# Nanobody mutants against an archaeal ArsR-type protein

A tyrosine in a β-strand is the landmark of this site, flanked by a valine on one side and an arginine and a lysine on the other. The strand belongs to the target, an archaeal HTH arsR-type domain-containing protein. Every structure and outcome here comes from a model's prediction, and none from experiment.

Target sequence: MTGKFDFDTWQAKLIALEIANEVGRAILKSLSQEPKTATQMSKALGIPLPTILFHLSRLEEAGIVVYRKSLGKRLREVKVYSVSSNDIVFSIGGEKNGQE

Starting nanobody: QVQLVESGGGLVQAGGSLRLSCAASGRTSDLVAMGWFRQAPGKEREFVAAILLSSGRTYYADSVKGRFTISRDNAKNTVYLQMNSLKPEDTAVYYCAASEWGGARVLLEDFNAYWGQGTQVTVSS

In silico complex, binder last:
């Protein structure tokens, strides 16, 4: 159930756009291994932090990326990102499971 | 480790207003999101509204958009649901929910960590 998106939603459109983008895919693959901060992803992937933050914002808005609070450097609160599911399923609609 | 207590439910005529409150206590410092769900008799529990505690960003179900407003008072660890222009179909038990996770669909999915016991709202025609 988690990771399931109704095909006709804005969220499904955001996910499709991000998985078509190599940066979006790299972020999702990185987060599937373990939770990370945006700075950790920027360093690990060699991608500028503003680019990471842009794609994280879109992935978070779509609902496939979630976060918790943690303490970062100088005891500042930071977001630690994770995926909400390791699977993405687009439901076109119609009958449940496609069974009849 | 987090307790949620709802209040403010009751009986009201259609077109009327109610304000629900949800007070969080316990280890509230890790909470990122709070919101409201409702369940009418014979129906599945459905999302009503949510707020991200740090940014104040809000989300609403289409069925309540424009009529309901979620807000928060961080000093009191409390969220409110102002319900205006109430309709008989708004009749339900309203549940407060809180999560240590942030994200647009957190309160729509199995990421909710804590639930209140609910408060009855009844809208008569």
């Amino acid at each position: 159930m988690t990771g399931k998106f109704d095909f006709d939603t804005w969220q499904a459109k955001l996910i499709a756009l991000e998985i078509a983008n190599e940066v979006g895919r790299a972020i999702l693959k990185s987060l599937s291994q373990e939770p990370k901060t945006a700075t950790q992803m920027s360093k690990a992937l060699g991608i500028p932090l503003p680019t990471i933050l842009f794609h994280l914002s879109r992935l978070e808005e779509a609902g496939i990326v979630v976060y918790r609070k943690s303490l970062g450097k100088r005891l500042r609160e930071v977001k630690v990102y994770s995926v909400s599911s390791n699977d993405i399923v687009f439901s076109i609609g119609g009958e449940k499971n496609g069974q009849e | 480790q987090v307790q949620l207590v709802e209040s403010g439910g009751g009986l009201v005529q259609a077109g009327g207003s109610l304000r629900l409150s949800c007070a969080a206590s316990g280890r509230t410092s890790d909470l990122v999101a709070m919101g409201w769900f409702r369940q009418a008799p014979g129906k599945e529990r459905e999302f009503v509204a949510a707020i991200l505690l740090s940014s104040g960003r809000t989300y609403y179900a289409d069925s309540v958009k424009g009529r309901f407003t979620i807000s928060r008072d961080n000093a009191k660890n409390t969220v409110y649901l102002q319900m205006n222009s109430l309709k008989p179909e708004d009749t339900a038990v309203y549940y407060c929910a809180a999560s240590e996770w942030g994200g647009a669909r957190v309160l729509l999915e199995d990421f909710n960590a804590y639930w209140g016991q609910g408060t009855q709202v009844t809208v008569s025609s």

Numbering is sequential along each chain, without an antibody scheme. The nanobody's CDR3 lies along the target's strand from Val66 to Lys69 and reaches the helical Glu60 and Glu61, while CDR1 meets Tyr67 and Lys69. Each mutant is built from and compared with the incumbent, the best design so far. Mutations are always in the binder.

## 1. Ser29 and Asp30

Aspartate in place of Ser29, with alanine in place of Asp30, is predicted to be inconsequential for binding. CDR1 residue 29 keeps its backbone hydrogen bond to the target's Lys69, which residue 30 only grazes before and after. A backbone bond plausibly survives a change of side chain. The starting design remains the incumbent.

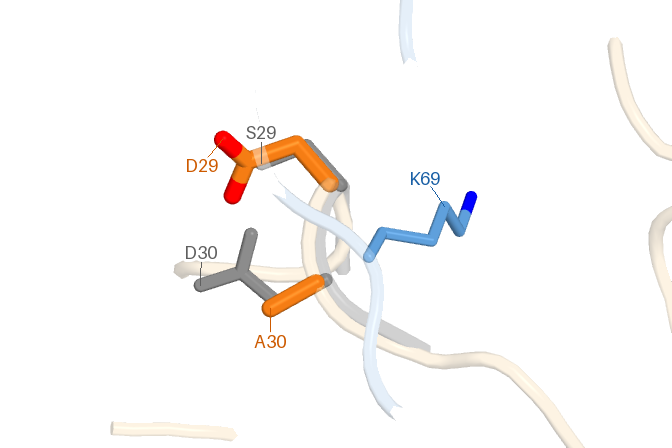
Aspartate in place of Ser29 and alanine in place of Asp30 near Lys69, with old side chains gray, new ones orange and target residues blue. Here and below, any dashes link polar atoms that lie close in one sampled model; the text counts only contacts that most of the models share.

## 2. Asp30 and Val106

The mutant with isoleucine in place of Asp30 and tyrosine in place of Val106 is a weaker predicted binder and is dropped. Its placement on the target is uncertain. In the incumbent, CDR3's Val106 rests on the target's Val66, where a ring may fit poorly, but either mutation could be responsible.

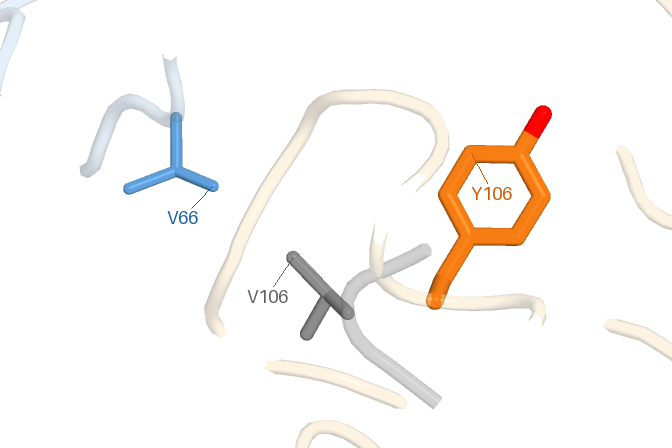
Tyrosine in place of Val106, with the target's Val66.

## 3. Gly102 and Gly103

With aspartate in place of Gly102 and alanine in place of Gly103, the binder is expected to bind far less tightly. The incumbent's Gly102 forms a backbone-to-backbone hydrogen bond with the target's Tyr67, and Gly103 brushes Glu60, Val65 and Tyr67. The mutant cannot be placed reliably, perhaps because this part of CDR3 needs glycine's small size and flexibility. Neither mutation is kept.

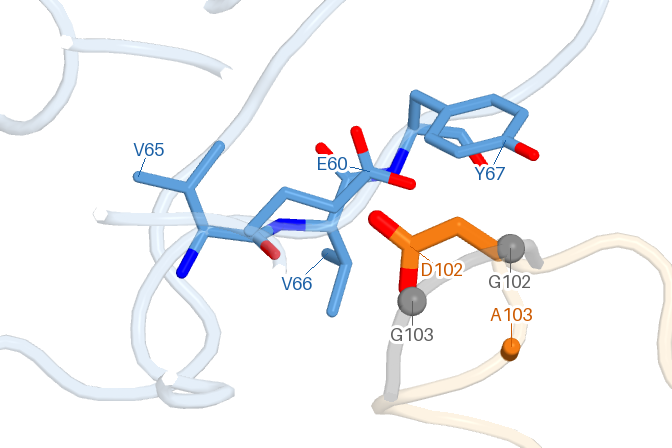
Aspartate in place of Gly102 and alanine in place of Gly103, overlaid on the incumbent's pose beside the target's Glu60, Val65, Val66 and Tyr67.

## 4. Trp101 and Asn112

Methionine in place of Trp101, with tyrosine in place of Asn112, brings a predicted gain in affinity. In CDR3, Trp101 covers the target's Val66, Tyr67 and Arg68, whereas methionine holds only Arg68, and residue 112 has no lasting contact in either form. The binder's Arg105 also lets go of Lys4 and Phe5, and Val106 leaves Val66. These losses do not explain the gain. The pair becomes the incumbent.

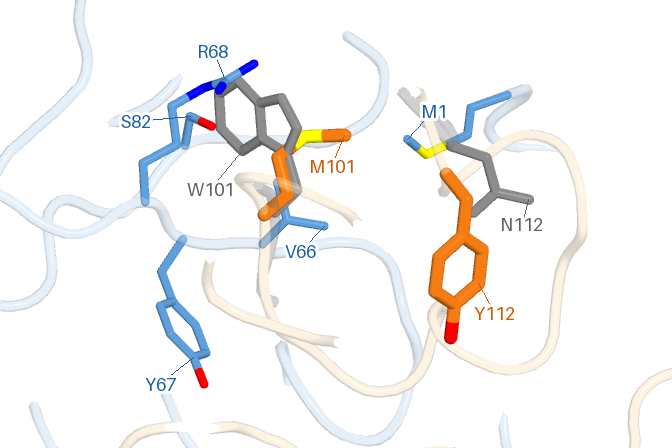
Methionine in place of Trp101 and tyrosine in place of Asn112, with the target's Met1, Val66, Tyr67, Arg68 and Ser82.

## 5. Ser54

Glycine in place of Ser54 makes no real difference to predicted binding. This CDR2 serine's faint contact with the target's Glu77 disappears, as does the hydrogen bond from the binder's Arg105 to the target's Thr2 backbone. Neither seems essential here, and the incumbent stands.

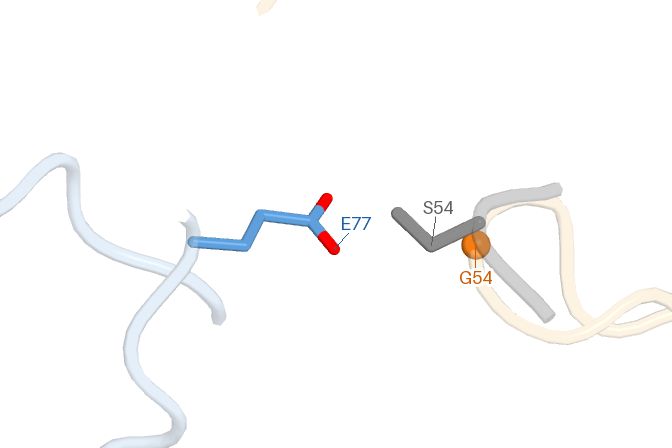
Glycine in place of Ser54, with the target's Glu77.

## 6. Arg105

The mutant with leucine in place of Arg105 is modelled as an equally effective binder. Leucine keeps this CDR3 position against the target's Met1 and Gly63 but gives up Ser84 and the bond to Thr2. The binder's Leu31 also loses its backbone bond to Lys69. Nonpolar contact may suffice at 105, although the incumbent keeps arginine.

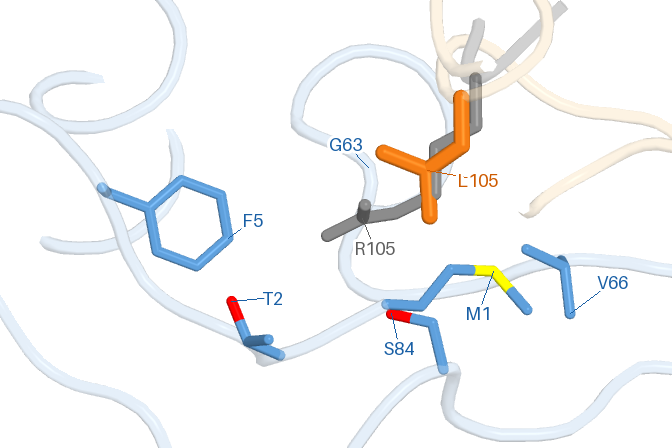
Leucine in place of Arg105 among the target's Met1, Thr2, Phe5, Gly63, Val66 and Ser84.

## 7. Met101 and Asp110

With arginine in place of Met101 and valine in place of Asp110, the binder is expected to bind much less tightly, and no dependable pose emerges. Arginine would put positive charge where methionine lies against the target's Arg68. Valine removes the carboxylate of a CDR3 residue that touches the target's Met1 and hydrogen-bonds to its backbone. Either could hurt, and both are discarded.

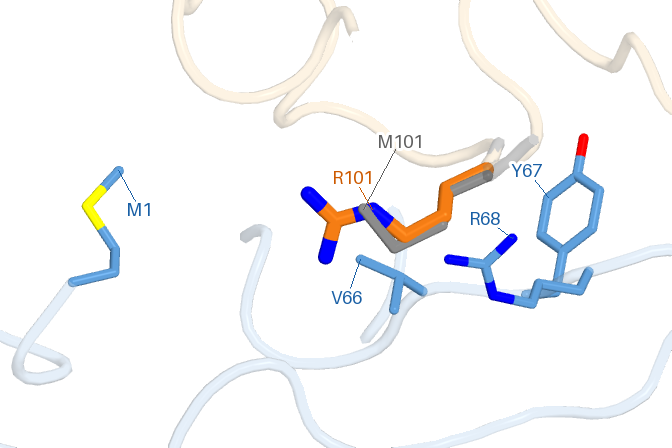
Arginine in place of Met101, with the target's Met1, Val66, Tyr67 and Arg68.

## 8. Asp30 and Gly102

The binder carrying glutamate in place of Asp30 and leucine in place of Gly102 shows a large predicted loss of affinity and is set aside. Its binding geometry is unresolved. Asp30 only skims the target's Lys69, so the likelier cause is leucine crowding the backbone pairing with Tyr67.

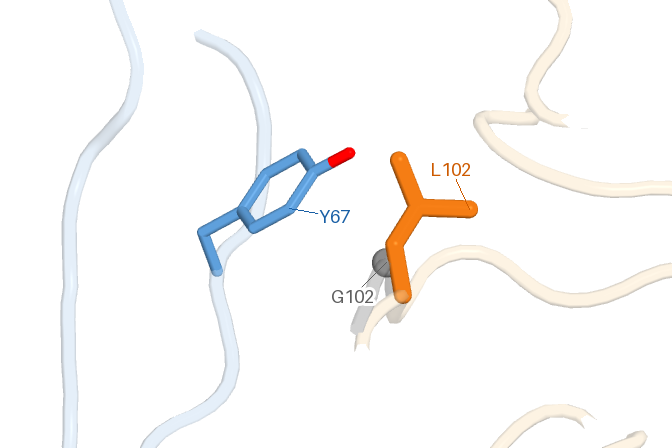
Leucine in place of Gly102, overlaid on the incumbent's pose beside the target's Tyr67.

## 9. Leu52 and Ala104

Serine in place of Leu52, with leucine in place of Ala104, is predicted to be very harmful to binding. In the incumbent, CDR2's Leu52 lightly touches the target's Tyr67 and CDR3's Ala104 sits against Glu61. The mutant has no trustworthy pose and is dropped. Leucine may be too bulky beside the helix, though losing Leu52 could also matter.

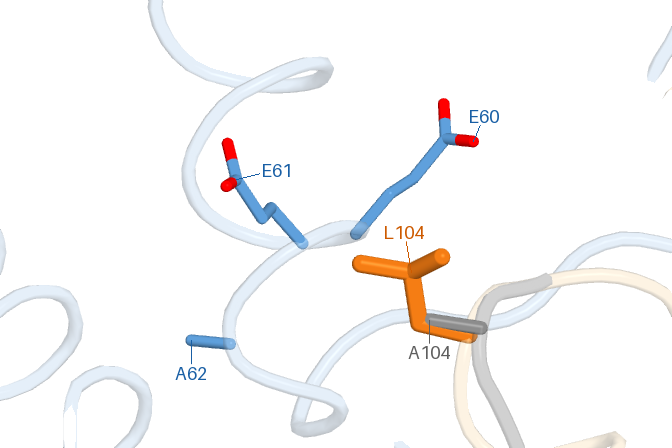
Leucine in place of Ala104, with the target's Glu60, Glu61 and Ala62.

## 10. Gly102 and Phe111

The mutant with leucine in place of Gly102 and tryptophan in place of Phe111 is a far weaker predicted binder, with an uncertain placement. Tryptophan enlarges a CDR3 ring that rests on the target's Val66. Still, every replacement of Gly102 accompanies a large loss, which implicates the glycine without isolating it. The incumbent stays.

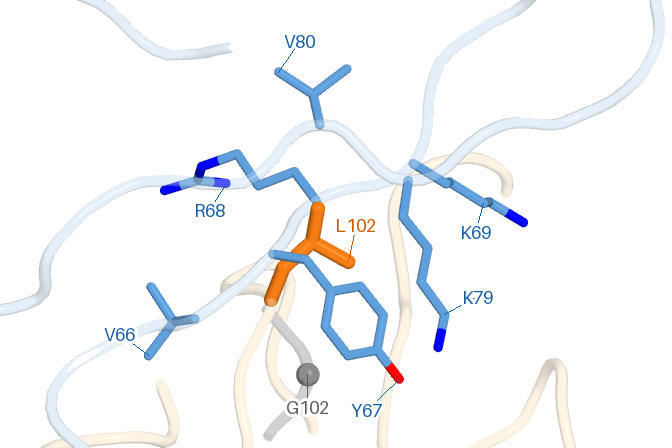
Leucine in place of Gly102, overlaid on the incumbent's pose with the target's Val66 to Lys69, Lys79 and Val80.

## 11. Leu31 and Arg105

With tyrosine in place of Leu31 and lysine in place of Arg105, the binder is expected to bind less tightly. CDR1 residue 31 keeps its backbone bond to the target's Lys69, and lysine reproduces arginine's contacts with Met1, Thr2, Gly63 and Ser84. The contacts leave the loss unexplained, and the mutant is not kept.

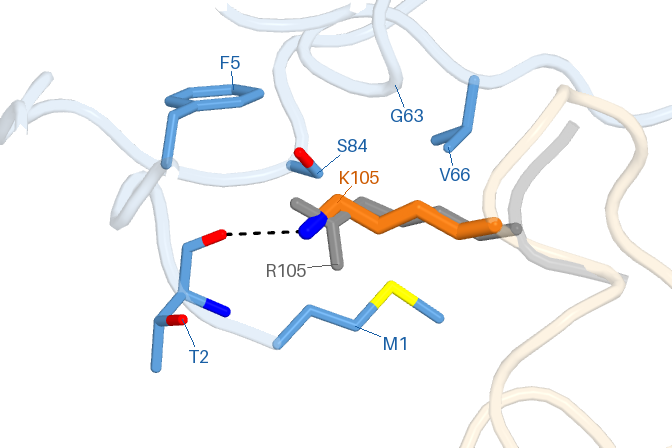
Lysine in place of Arg105 among the target's Met1, Thr2, Phe5, Gly63, Val66 and Ser84.

## 12. Leu31 and Val32

Aspartate in place of Leu31, with serine in place of Val32, leaves predicted affinity about unchanged. Residue 31 still bonds to the target's Lys69, but the smaller serine only brushes Tyr67 and Lys69. The binder's Ser29 loses its bond to Lys69 and Phe111 leaves Val66, while Arg105 regains Lys4 and Phe5, possibly compensating. The incumbent stands.

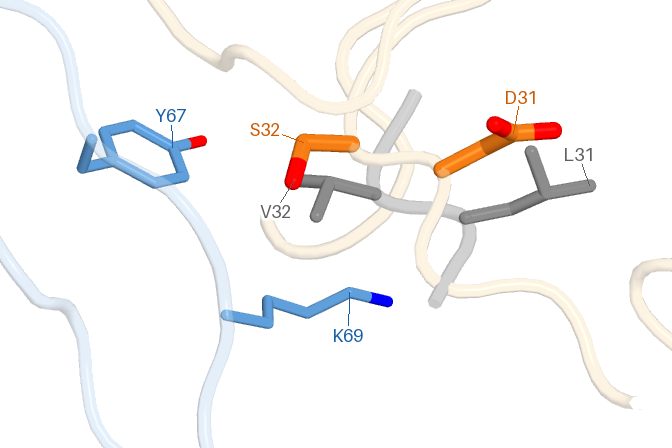
Aspartate in place of Leu31 and serine in place of Val32, with the target's Tyr67 and Lys69.

## 13. Ser55 and Asp110

Aspartate in place of Ser55, with glutamate in place of Asp110, is predicted to benefit binding. CDR2 residue 55 makes no stable contact either way. The longer Glu110 stays against the target's Met1 and hydrogen-bonds to the backbone of Thr2 instead of Met1.

In CDR2, Ser54 gains a hydrogen bond to the target's Tyr67 and Arg57 a salt bridge to Glu60. The binder's Met101 shifts from Arg68 to Val66, while Leu31 releases Lys69 and Phe111 releases Val66. The new polar links may explain the gain, though neither mutation alone can be credited. This mutant becomes the incumbent.

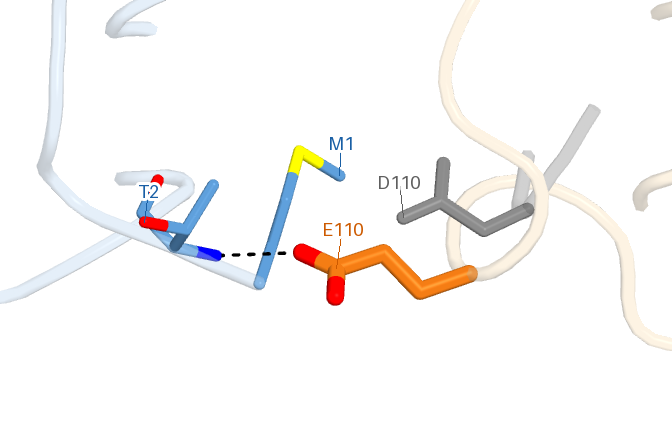
Glutamate in place of Asp110, with the target's Met1 and Thr2.

## 14. Glu100

The mutant with isoleucine in place of Glu100 is a far weaker predicted binder. Glutamate at this CDR3 position forms a salt bridge with the target's Arg68, which isoleucine touches but cannot neutralize. The binder's Met101 also loses Val66, and Leu108 loses Met1. As a lone mutation, this suggests that the charge pair anchors the loop. Glu100 stays.

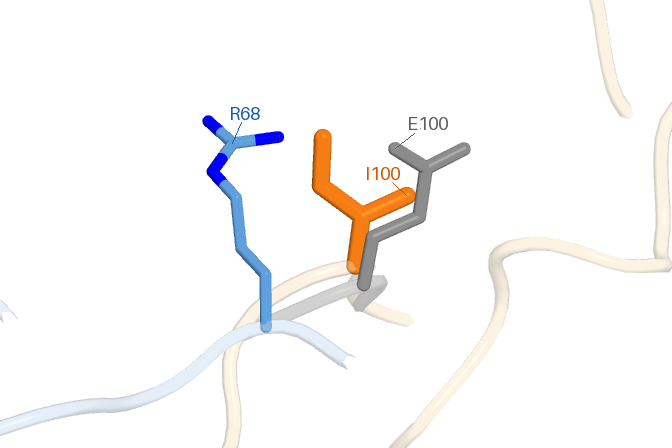
Isoleucine in place of Glu100, with the target's Arg68.

## 15. Asp30 and Leu108

With leucine in place of Asp30 and tyrosine in place of Leu108, the binder is expected to bind less tightly. Residue 30 still only grazes the target's Lys69, but tyrosine loses the contact that CDR3's Leu108 makes with Met1, a plausible cause. The binder's Met101 moves from Val66 to Arg68, and Arg105 trades Lys4 and Phe5 for hydrogen bonds to Gly63 and Ser84. Both mutations are dropped.

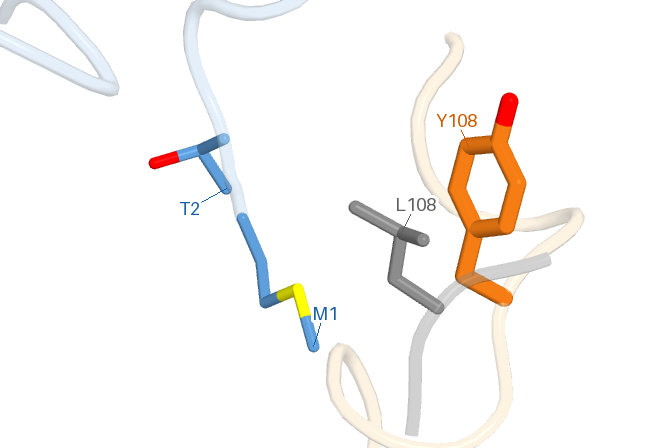
Tyrosine in place of Leu108, with the target's Met1 and Thr2.

## 16. Arg57 and Glu110

The binder carrying tyrosine in place of Arg57 and lysine in place of Glu110 shows a steep predicted loss of affinity and has no reliable pose. Tyrosine cannot form the salt bridge to the target's Glu60, and lysine reverses the charge beside Met1 and Thr2. Either could account for the loss, and the incumbent stays.

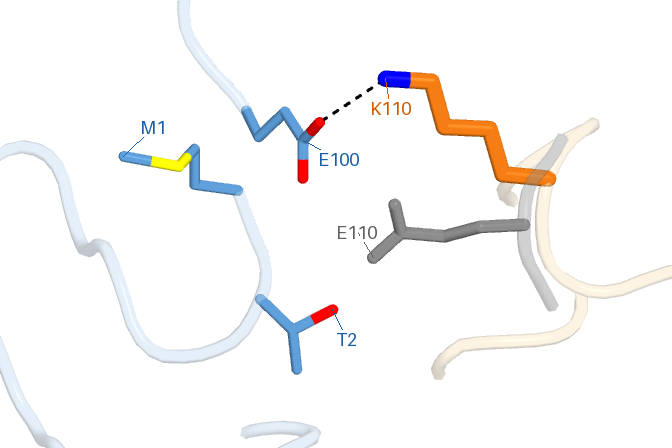
Lysine in place of Glu110, with the target's Met1, Thr2 and Glu100.

## 17. Leu107

Tyrosine in place of Leu107 is predicted to benefit binding and is kept. Neither side chain touches the target consistently, and the binder's Arg105 loses contact with Met1. The contacts offer no explanation, though the ring might steady CDR3.

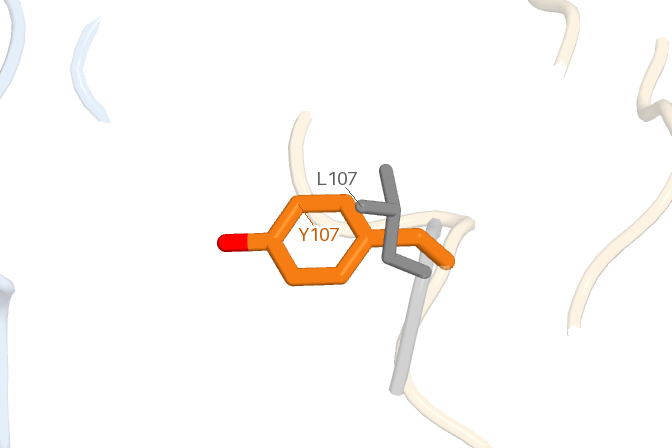
Tyrosine in place of Leu107, with no target residue close enough to draw.

## What the predictions favor

The best design is mutant 17, which carries Asp55, Met101, Tyr107, Glu110 and Tyr112. It is predicted to bind far better than the start, with a confidently modelled interface.

Final nanobody: QVQLVESGGGLVQAGGSLRLSCAASGRTSDLVAMGWFRQAPGKEREFVAAILLSDGRTYYADSVKGRFTISRDNAKNTVYLQMNSLKPEDTAVYYCAASEMGGARVYLEEFYAYWGQGTQVTVSS

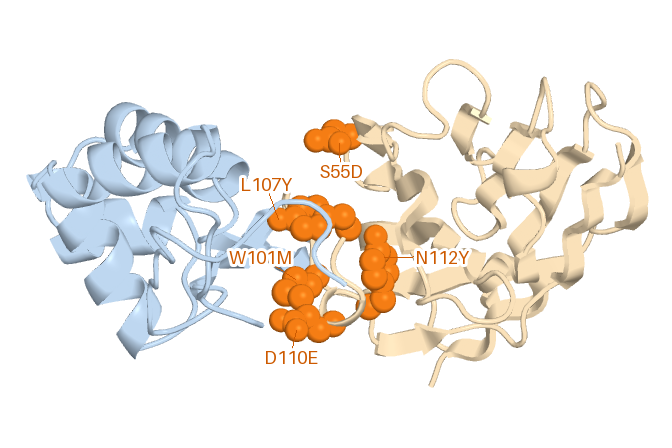
The final complex, with the target pale blue, the binder pale orange and side chains that differ from the start as orange spheres.

Along the target's strand, the predictions favor an acidic residue at binder position 100 facing Arg68, and glycine at 102 pairing with the Tyr67 backbone. They lean toward small residues at 103 and 104, beside the helix, although the evidence for 102 to 104 comes from paired mutations.

The target's Met1 is met by the binder's nonpolar Met101, Leu108 and Phe111, with Met101 also covering Val66 and an acidic residue at 110 bonding to the Thr2 backbone. The binder's Arg105 reaches Thr2, Lys4, Phe5 and Gly63, though leucine does as well there in an earlier incumbent. Ser29, Val32 and Ser54 meet the target's Tyr67 and Lys69 and appear tolerant of some change.

The predictions argue most clearly against losing the charge at binder position 100. Less directly, they disfavor bulk at 102 to 104, tyrosine at 106 or 108, arginine at 101, and a nonpolar or positive residue at 110.